# A nanobody against a Corchorus proteinase inhibitor

The starting design was a nanobody set against a helix and the neighbouring strands and loops of its target, proteinase inhibitor I13 (potato inhibitor I) from Corchorus. All structures and effects on binding here were computed predictions, plausible perhaps, but never measured.

Target sequence: MSSYQDGGKSSCQETVVEKEETVKENRDFDDGKKRSWPELKGENVEIAKATILKERPDVYVVVLPEGAPWTMDYRSNRVRLAVNEKDQVVNVPVIG

Starting design: QVQLQESGGGLVQSGGSLRLSCAASRNVIRILSTGWYRQAPGNQRELVASITRDGSPVYVDSVKGRFTISRDIAENTVYLQMNSLNPEDTAVYYCKGTDRLSRLLIDYWGKGTQVTVSS

Predicted structure:
Amino acid sequence: MSSYQDGGKSSCQETVVEKEETVKENRDFDDGKKRSWPELKGENVEIAKATILKERPDVYVVVLPEGAPWTMDYRSNRVRLAVNEKDQVVNVPVIG
Amino acid sequence: QVQLQESGGGLVQSGGSLRLSCAASRNVIRILSTGWYRQAPGNQRELVASITRDGSPVYVDSVKGRFTISRDIAENTVYLQMNSLNPEDTAVYYCKGTDRLSRLLIDYWGKGTQVTVSS
């Protein structure tokens, strides 16, 4: 797929038109469905999980201890929660 | 490892009360976050109430004011007092415990106890 950015590829062409599609597709802005739960930062983890699954039953929730490393991949149906020893969510839950 | 055993379910008329117990096989209630979940036929298992290691309870809205979660650390047991029951509370109730002190975050589940509320 060529994205045209008139940047450097001299060769004849109209080369690479990169941004538009990629940006829009990556945005998978997913249609206005909720993707972030800033109101759940600080909430009890069991309540947070229940709230997320009630609002988006199509996602799955991963709970990790605070400070644990996260994988760098992206999943469009996953929400990760970091939780401290008092069962409180310490991050803003978001899809990814 | 840790085994959780629920008891106290049964058949009760609408408006009635039941008390569920969840006994752990080891002295671990002090270190677990524990809670109750329920599952009616055809539905997903859903949270009812949870209690943190320091004893702070939380409840879903549908049971606030009617259900009380508590624990007795010395008896290594968690309880759910259910008052003002109605037929929508009919479900299998499961006890869950989670060890938040280990980096593994292991969940332990009981086998469940049936609660049936007749109208």

Residues are numbered sequentially along each chain, not by an antibody scheme. At the target's helix, Glu46 took a hydrogen bond from binder Tyr37 and salt bridges from binder Lys96 and Arg100, while binder Leu47 and Val58 lay against target Ile47. A second target acid, Asp87, met binder Ser33, Thr52 and Arg100. In CDR3, the third binding loop, Leu105 covered the target's hydrophobic stretch of Val63, Leu64 and Pro65.

## Arg53Lys and Leu105Val

Introducing Arg53Lys and Leu105Val gave an improvement in predicted binding. In CDR2, Arg53 had only grazed target Glu85 and Asp87, whereas lysine formed a salt bridge with Glu85. The smaller Val105 still covered the hydrophobic stretch. Binder Arg100 lost its bridge to target Glu46 and settled against target Val83. The new charge pair may have helped, though neither edit was tested alone. This variant became the working design.

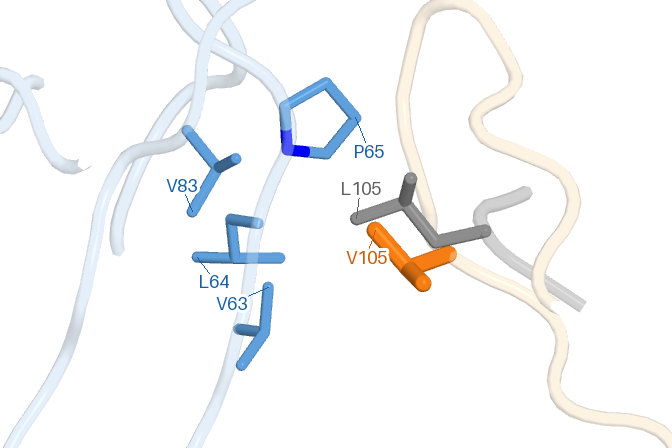
Leu105Val beside target Val63, Leu64, Pro65 and Val83, with the old side chain gray, the new one orange and target residues blue. In every panel, a dashed line is a polar contact in that particular model; the text follows the consensus of the predictions, so the two can differ.

## Leu32Gln and Thr52Ser

When Leu32Gln and Thr52Ser were made, predicted binding stayed about level. Position 32 in CDR1 found no steady partner with either side chain. Binder Ser52 kept threonine's contact with target Asp87 and added a hydrogen bond, to no evident benefit. Neither edit was kept.

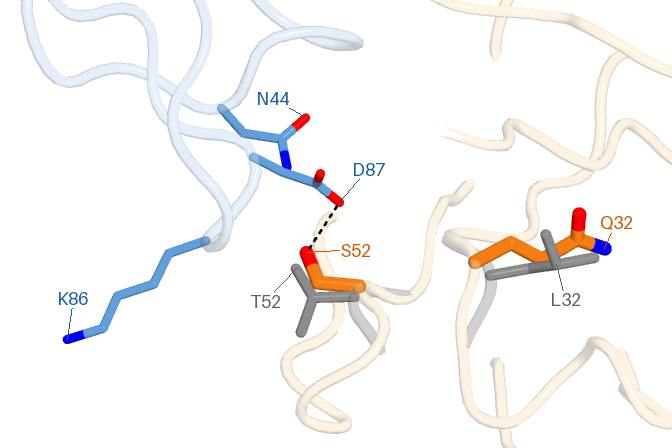
Thr52Ser and Leu32Gln with target Asn44, Lys86 and Asp87.

## Lys53Pro, Val58Asp and Arg100Val

Against the working design, Lys53Pro, Val58Asp and Arg100Val registered a large predicted regression. No reliable binding arrangement emerged, so the cause can only be inferred. The edits removed the side chains that bridged to target Glu85 and Asp87, and put a charge where valine had touched target Ile47.

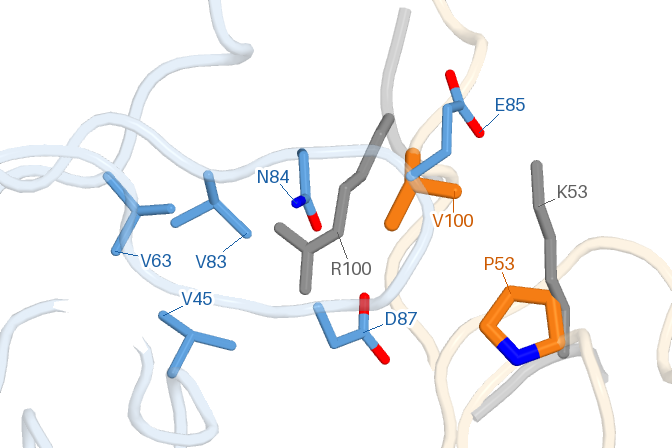
Arg100Val and Lys53Pro laid onto the earlier pose, near target Val83, Glu85 and Asp87.

## Ser50Gly, Val58Trp and Ser102Ala

Ser50Gly, Val58Trp and Ser102Ala amounted to a large predicted setback, and the binder could not be placed with confidence. Binder Ser50 had rested on target Glu46, and Ser102 had skimmed target Pro65 and Ala68. Tryptophan may have been too bulky for valine's place against target Asn44 and Ile47.

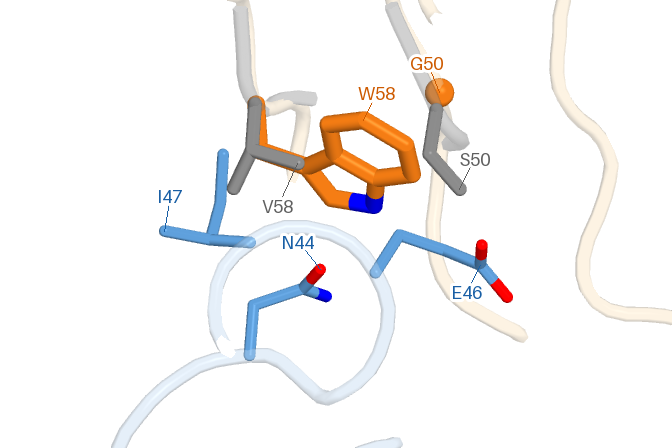
Val58Trp and Ser50Gly with target Asn44, Glu46 and Ile47.

## Arg100Ser, Leu101Tyr and Leu104Arg

Introducing Arg100Ser, Leu101Tyr and Leu104Arg into CDR3 brought a steep decline in predicted binding and left the complex uncertain. Both leucines had merely brushed target Pro65, but the arginine had lain against target Val83 and paired with Asp87. Serine has neither that reach nor that charge, which plausibly contributed.

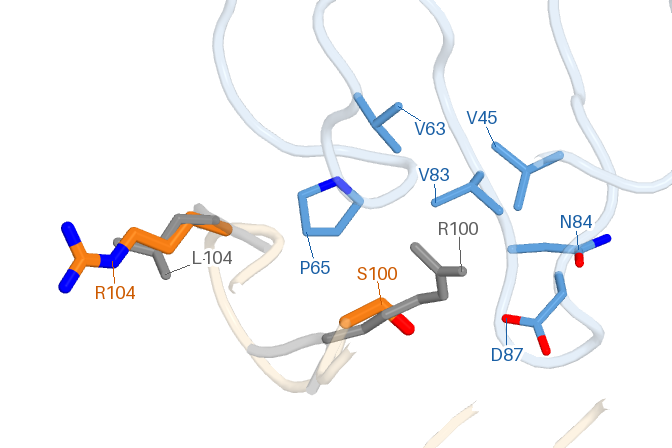
Arg100Ser and Leu104Arg with target Pro65, Val83 and Asp87.

## Val58Ala and Arg103Leu

With Val58Ala and Arg103Leu in the binder, predicted binding went down. Ala58 still touched target Asn44 and Ile47, while Leu103 retained only a glancing contact with target Pro65. Binder Arg100 also came away from target Val83. Thinner packing may explain the decline, and the working design stood.

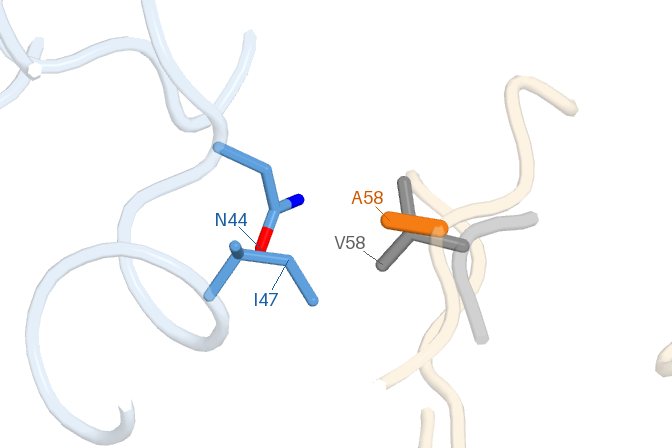
Val58Ala beside target Asn44 and Ile47.

## Arg100Trp, Leu101Trp and Val105Tyr

The variant with Arg100Trp, Leu101Trp and Val105Tyr fell behind the working design in predicted binding. The binder shifted, setting Trp100 on target Val45 and Val63, and Trp101 on target Pro65 and Val83 through Glu85, with a hydrogen bond to the Asn84 backbone. However, the salt bridge to target Asp87 was gone, and Tyr105 hardly reached the hydrophobic stretch. The added aromatic surface apparently did not repay those losses.

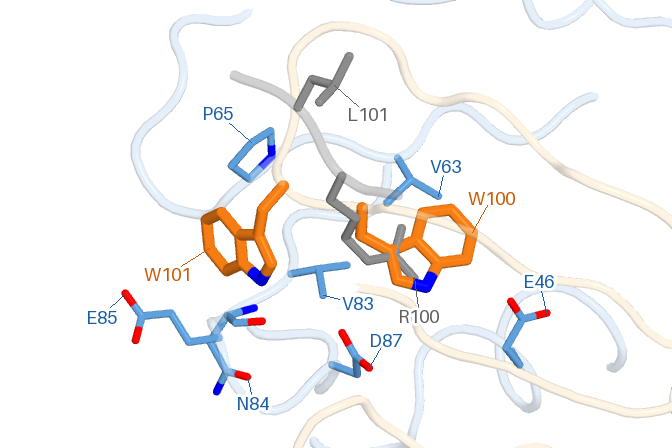
Arg100Trp and Leu101Trp near target Val63, Pro65, Asn84 and Asp87, with the old binder laid onto the new pose.

## Arg30Ser, Leu101Ile and Ser102Gly

For Arg30Ser, Leu101Ile and Ser102Gly, the prediction was a severe setback, with no dependable placement of the binder. None of the original residues had more than a faint contact with the target, so the contacts did not explain this result.

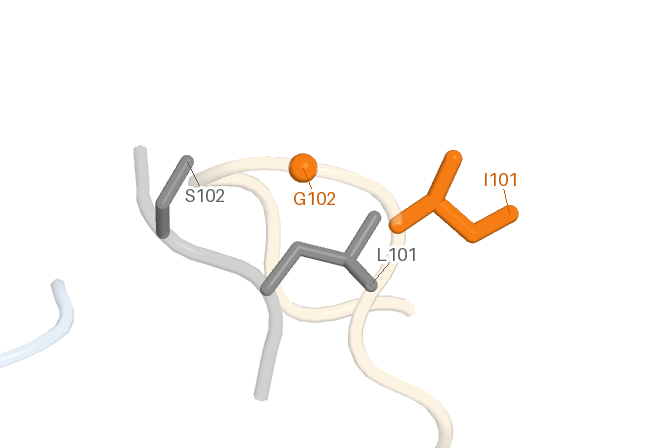
Ser102Gly and Leu101Ile laid onto the earlier pose, with no target residue close enough to draw.

## Leu32Gln and Thr52Phe

Introducing Leu32Gln and Thr52Phe improved predicted binding. Threonine had touched target Asp87, but in a shifted pose Phe52 lay against target Lys86, whose long aliphatic stem can support a ring. Binder Gln32 just reached target Glu85. In the framework, Tyr37 moved its hydrogen bond from target Glu46 to Asn44, Gln44 met target Ala50, and Leu47 left the helix.

Leu32Gln had made no clear difference alongside Ser52, which suggests that phenylalanine mattered, alone or together with glutamine. Both edits entered the working design.

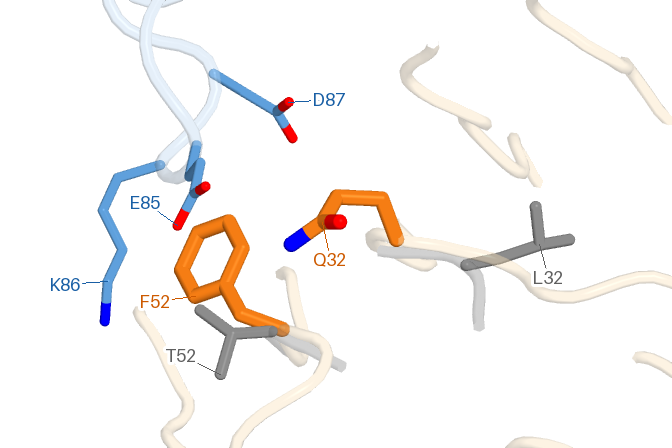
Thr52Phe and Leu32Gln near target Glu85, Lys86 and Asp87, with the old binder laid onto the new pose.

## Asp54Ala and Lys96Gly

When Asp54Ala and Lys96Gly were made, predicted binding dropped sharply and no trustworthy complex emerged. Binder Asp54 had paired with target Lys86, and binder Lys96 with target Glu46. Removing salt bridges from separate parts of the site was the likely cause, although their shares could not be told apart.

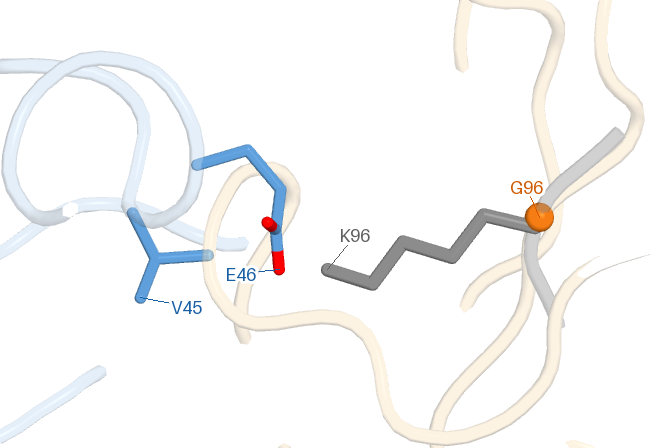
Lys96Gly laid onto the earlier pose, beside target Val45 and Glu46.

## Ser33Tyr, Asp54Ser and Val105Ile

Relative to the working design, Ser33Tyr, Asp54Ser and Val105Ile marked a large predicted regression, with the binder's position unresolved. Tyrosine may have crowded the spot where Ser33 had hydrogen-bonded to target Asp87, and Ser54 lacked the charge that complemented target Lys86. The milder change to isoleucine, by target Val63 and Pro65, could not be judged separately.

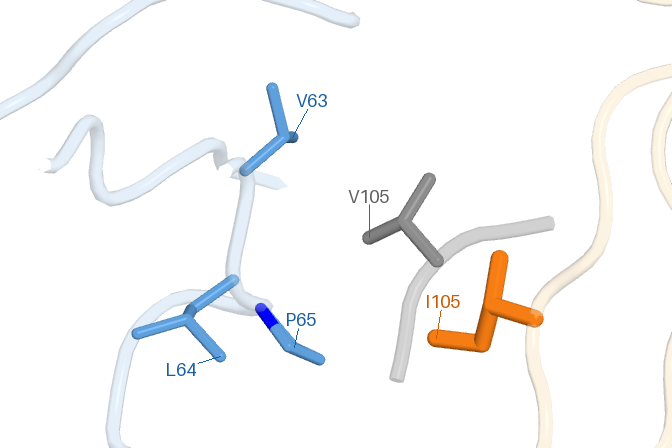
Val105Ile laid onto the earlier pose, beside target Val63, Leu64 and Pro65.

## Phe52Thr, Ser102Gly and Val105Leu

Phe52Thr, Ser102Gly and Val105Leu added up to a major predicted setback. The pose shifted, and Thr52 touched target Glu85 where the ring had covered Lys86. Binder Asp54 lost its bridge to that lysine, and Gly102 had no steady contact. Leu105 spanned the hydrophobic stretch and made a backbone hydrogen bond with target Val63, but this seemingly could not offset the losses.

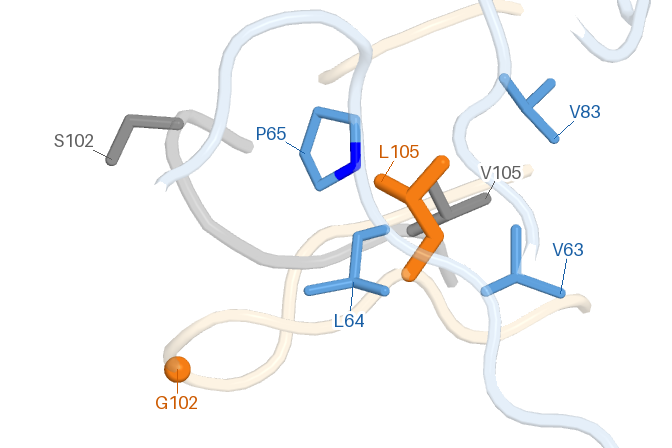
Val105Leu and Ser102Gly with target Val63, Leu64, Pro65 and Val83.

## Ile31Leu, Arg103Leu and Val105Leu

Introducing Ile31Leu, Arg103Leu and Val105Leu produced a large improvement in predicted binding. Valine had touched target Val63 and Pro65, whereas the longer Leu105 reached Leu64, Pro65 and Val83. Leu103 rested on target Pro69 as arginine had, and binder residue 31 still lacked a steady contact. Binder Gln32 gained hydrogen bonds to target Asp87 and the backbone of target Asn84.

A closer hydrophobic fit and the new polar bonds may both have contributed. No single edit could take the credit, particularly as both CDR3 edits had appeared in poorer variants. All three were carried forward.

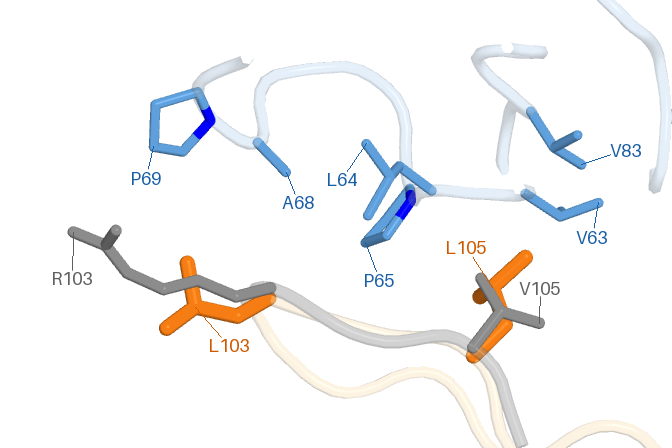
Val105Leu and Arg103Leu with target Leu64, Pro65, Pro69 and Val83.

## Val28Ile, Gln32Arg and Ser56Thr

Once Val28Ile, Gln32Arg and Ser56Thr were made, predicted binding fell steeply. Binder residue 28 had no steady contact either way. Arg32 kept glutamine's partners and formed a salt bridge with target Asp87, but Thr56 lost serine's hydrogen bond to target Lys86. Binder Arg100 also lost its hydrogen bonds to the backbone of target Glu66, Val83 and Asn84, perhaps disturbed by a second arginine nearby. The edits were dropped.

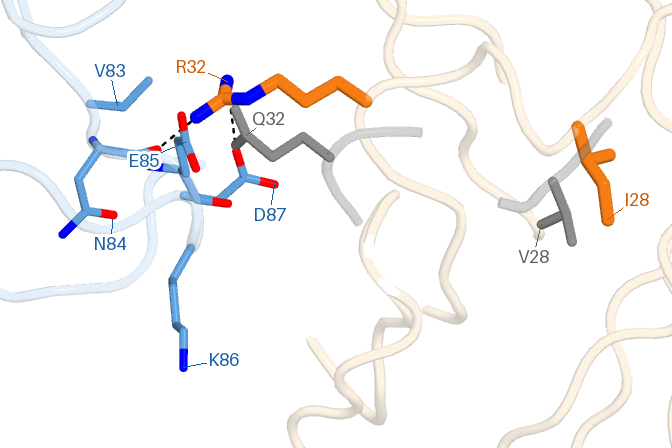
Gln32Arg and Val28Ile with target Val83 through Asp87.

## Ser33Thr, Thr98Ser and Leu105Gln

Compared with the working design, Ser33Thr, Thr98Ser and Leu105Gln gave a large predicted regression and no convincing complex. Glutamine put a polar amide where leucine had met nonpolar target side chains, probably a poor match. The other edits may have disturbed the fit around target Asp87, which binder Ser33 had hydrogen-bonded and Thr98 had grazed.

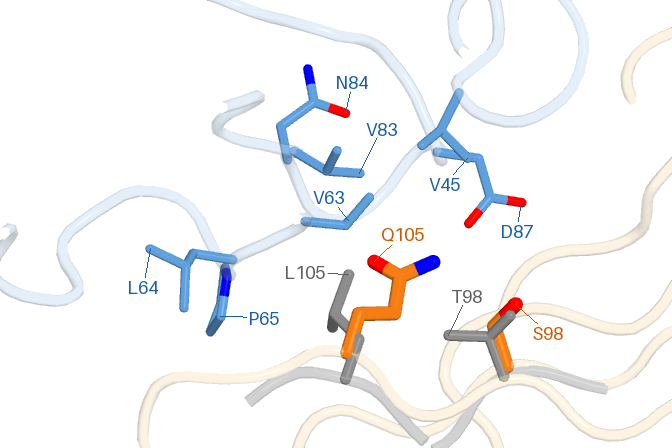
Leu105Gln and Thr98Ser laid onto the earlier pose, near target Leu64, Pro65, Val83 and Asp87.

## Gln32Lys, Phe52Thr and Leu101Ile

The computed result for Gln32Lys, Phe52Thr and Leu101Ile was a large setback. Lys32 bridged to target Asp87 but left Glu85, Thr52 kept target Asp87 but not Lys86, and Ile101 made no steady contact. The binder shifted, returning its Tyr37 hydrogen bond to target Glu46. Each variant that added or removed Phe52 had changed pose, suggesting that the ring helped set the orientation.

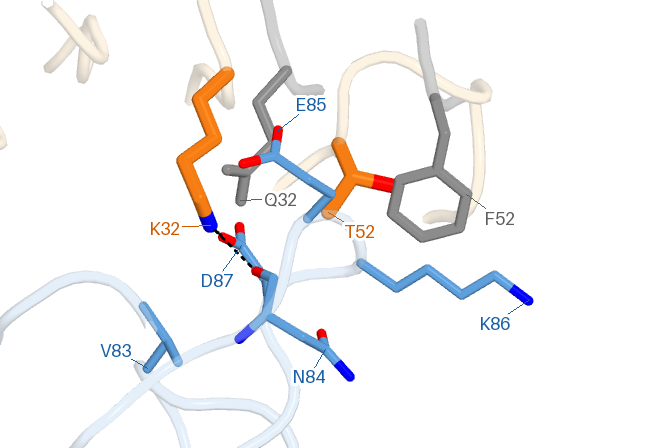
Gln32Lys and Phe52Thr with target Val83 through Asp87.

## Val28Ile and Lys53Arg

Introducing Val28Ile and Lys53Arg brought no appreciable shift in predicted binding, and the working design was retained. Neither position held a steady contact before or after, since the earlier bridge from binder Lys53 to target Glu85 had already gone. This also made Val28Ile an unlikely cause of the loss seen alongside Gln32Arg and Ser56Thr.

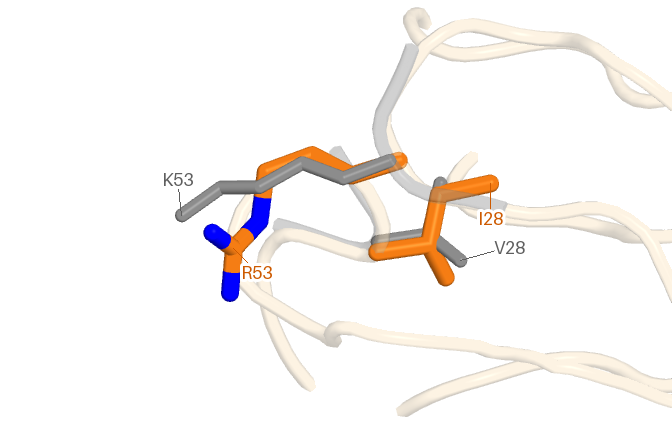
Val28Ile and Lys53Arg, with no target residue near enough to draw.

## Ile31Leu, Leu32Gln, Thr52Phe, Arg53Lys and Arg103Leu together

The best design overall carried these five edits, with position 105 restored to leucine. It was predicted to bind far better than the starting design, through a confidently modelled interface.

Final design: QVQLQESGGGLVQSGGSLRLSCAASRNVIRLQSTGWYRQAPGNQRELVASIFKDGSPVYVDSVKGRFTISRDIAENTVYLQMNSLNPEDTAVYYCKGTDRLSLLLIDYWGKGTQVTVSS

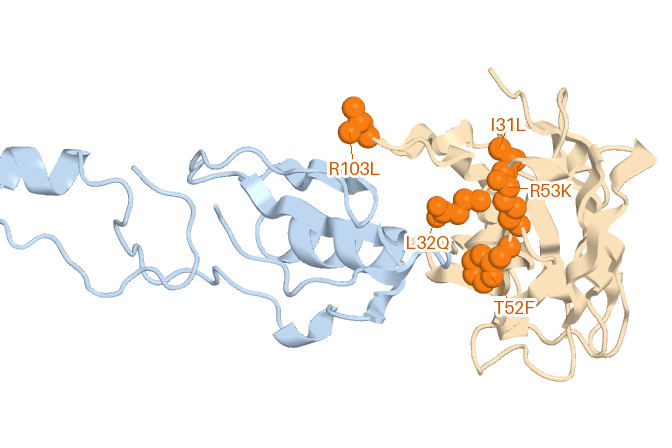
The whole final complex, with the target pale blue, the binder pale orange and side chains that differ from the start as orange spheres.

Along target Asn84 to Asp87, the predictions favored neutral hydrogen-bonding side chains at binder positions 32 and 33, namely glutamine and serine. Target Lys86 was best met by a ring, an acid and a small hydroxyl side chain, supplied by binder Phe52, Asp54 and Ser56. At the helix, binder Lys96 countered target Glu46, with binder Tyr37 and Trp109 packed against that acid, although binder Asp107 left a like charge close by.

In CDR3, the favored design used Arg100 to hydrogen-bond to the target backbone, Leu105 to cover target Leu64, Pro65 and Val83, and Leu103 to touch target Pro69. Position 105 appeared to suit a medium-sized aliphatic side chain.

Because edits came in groups, the warnings are inferences. The predictions disfavored variants that replaced binder Arg100, removed the charges at 54 and 96, gave up Phe52, enlarged Ser33, changed Val58, or put tyrosine or glutamine at 105. Variants with a positive charge at 32 also fared poorly despite a new salt bridge, so the predictions favored preserving the surrounding contacts over gaining any single one.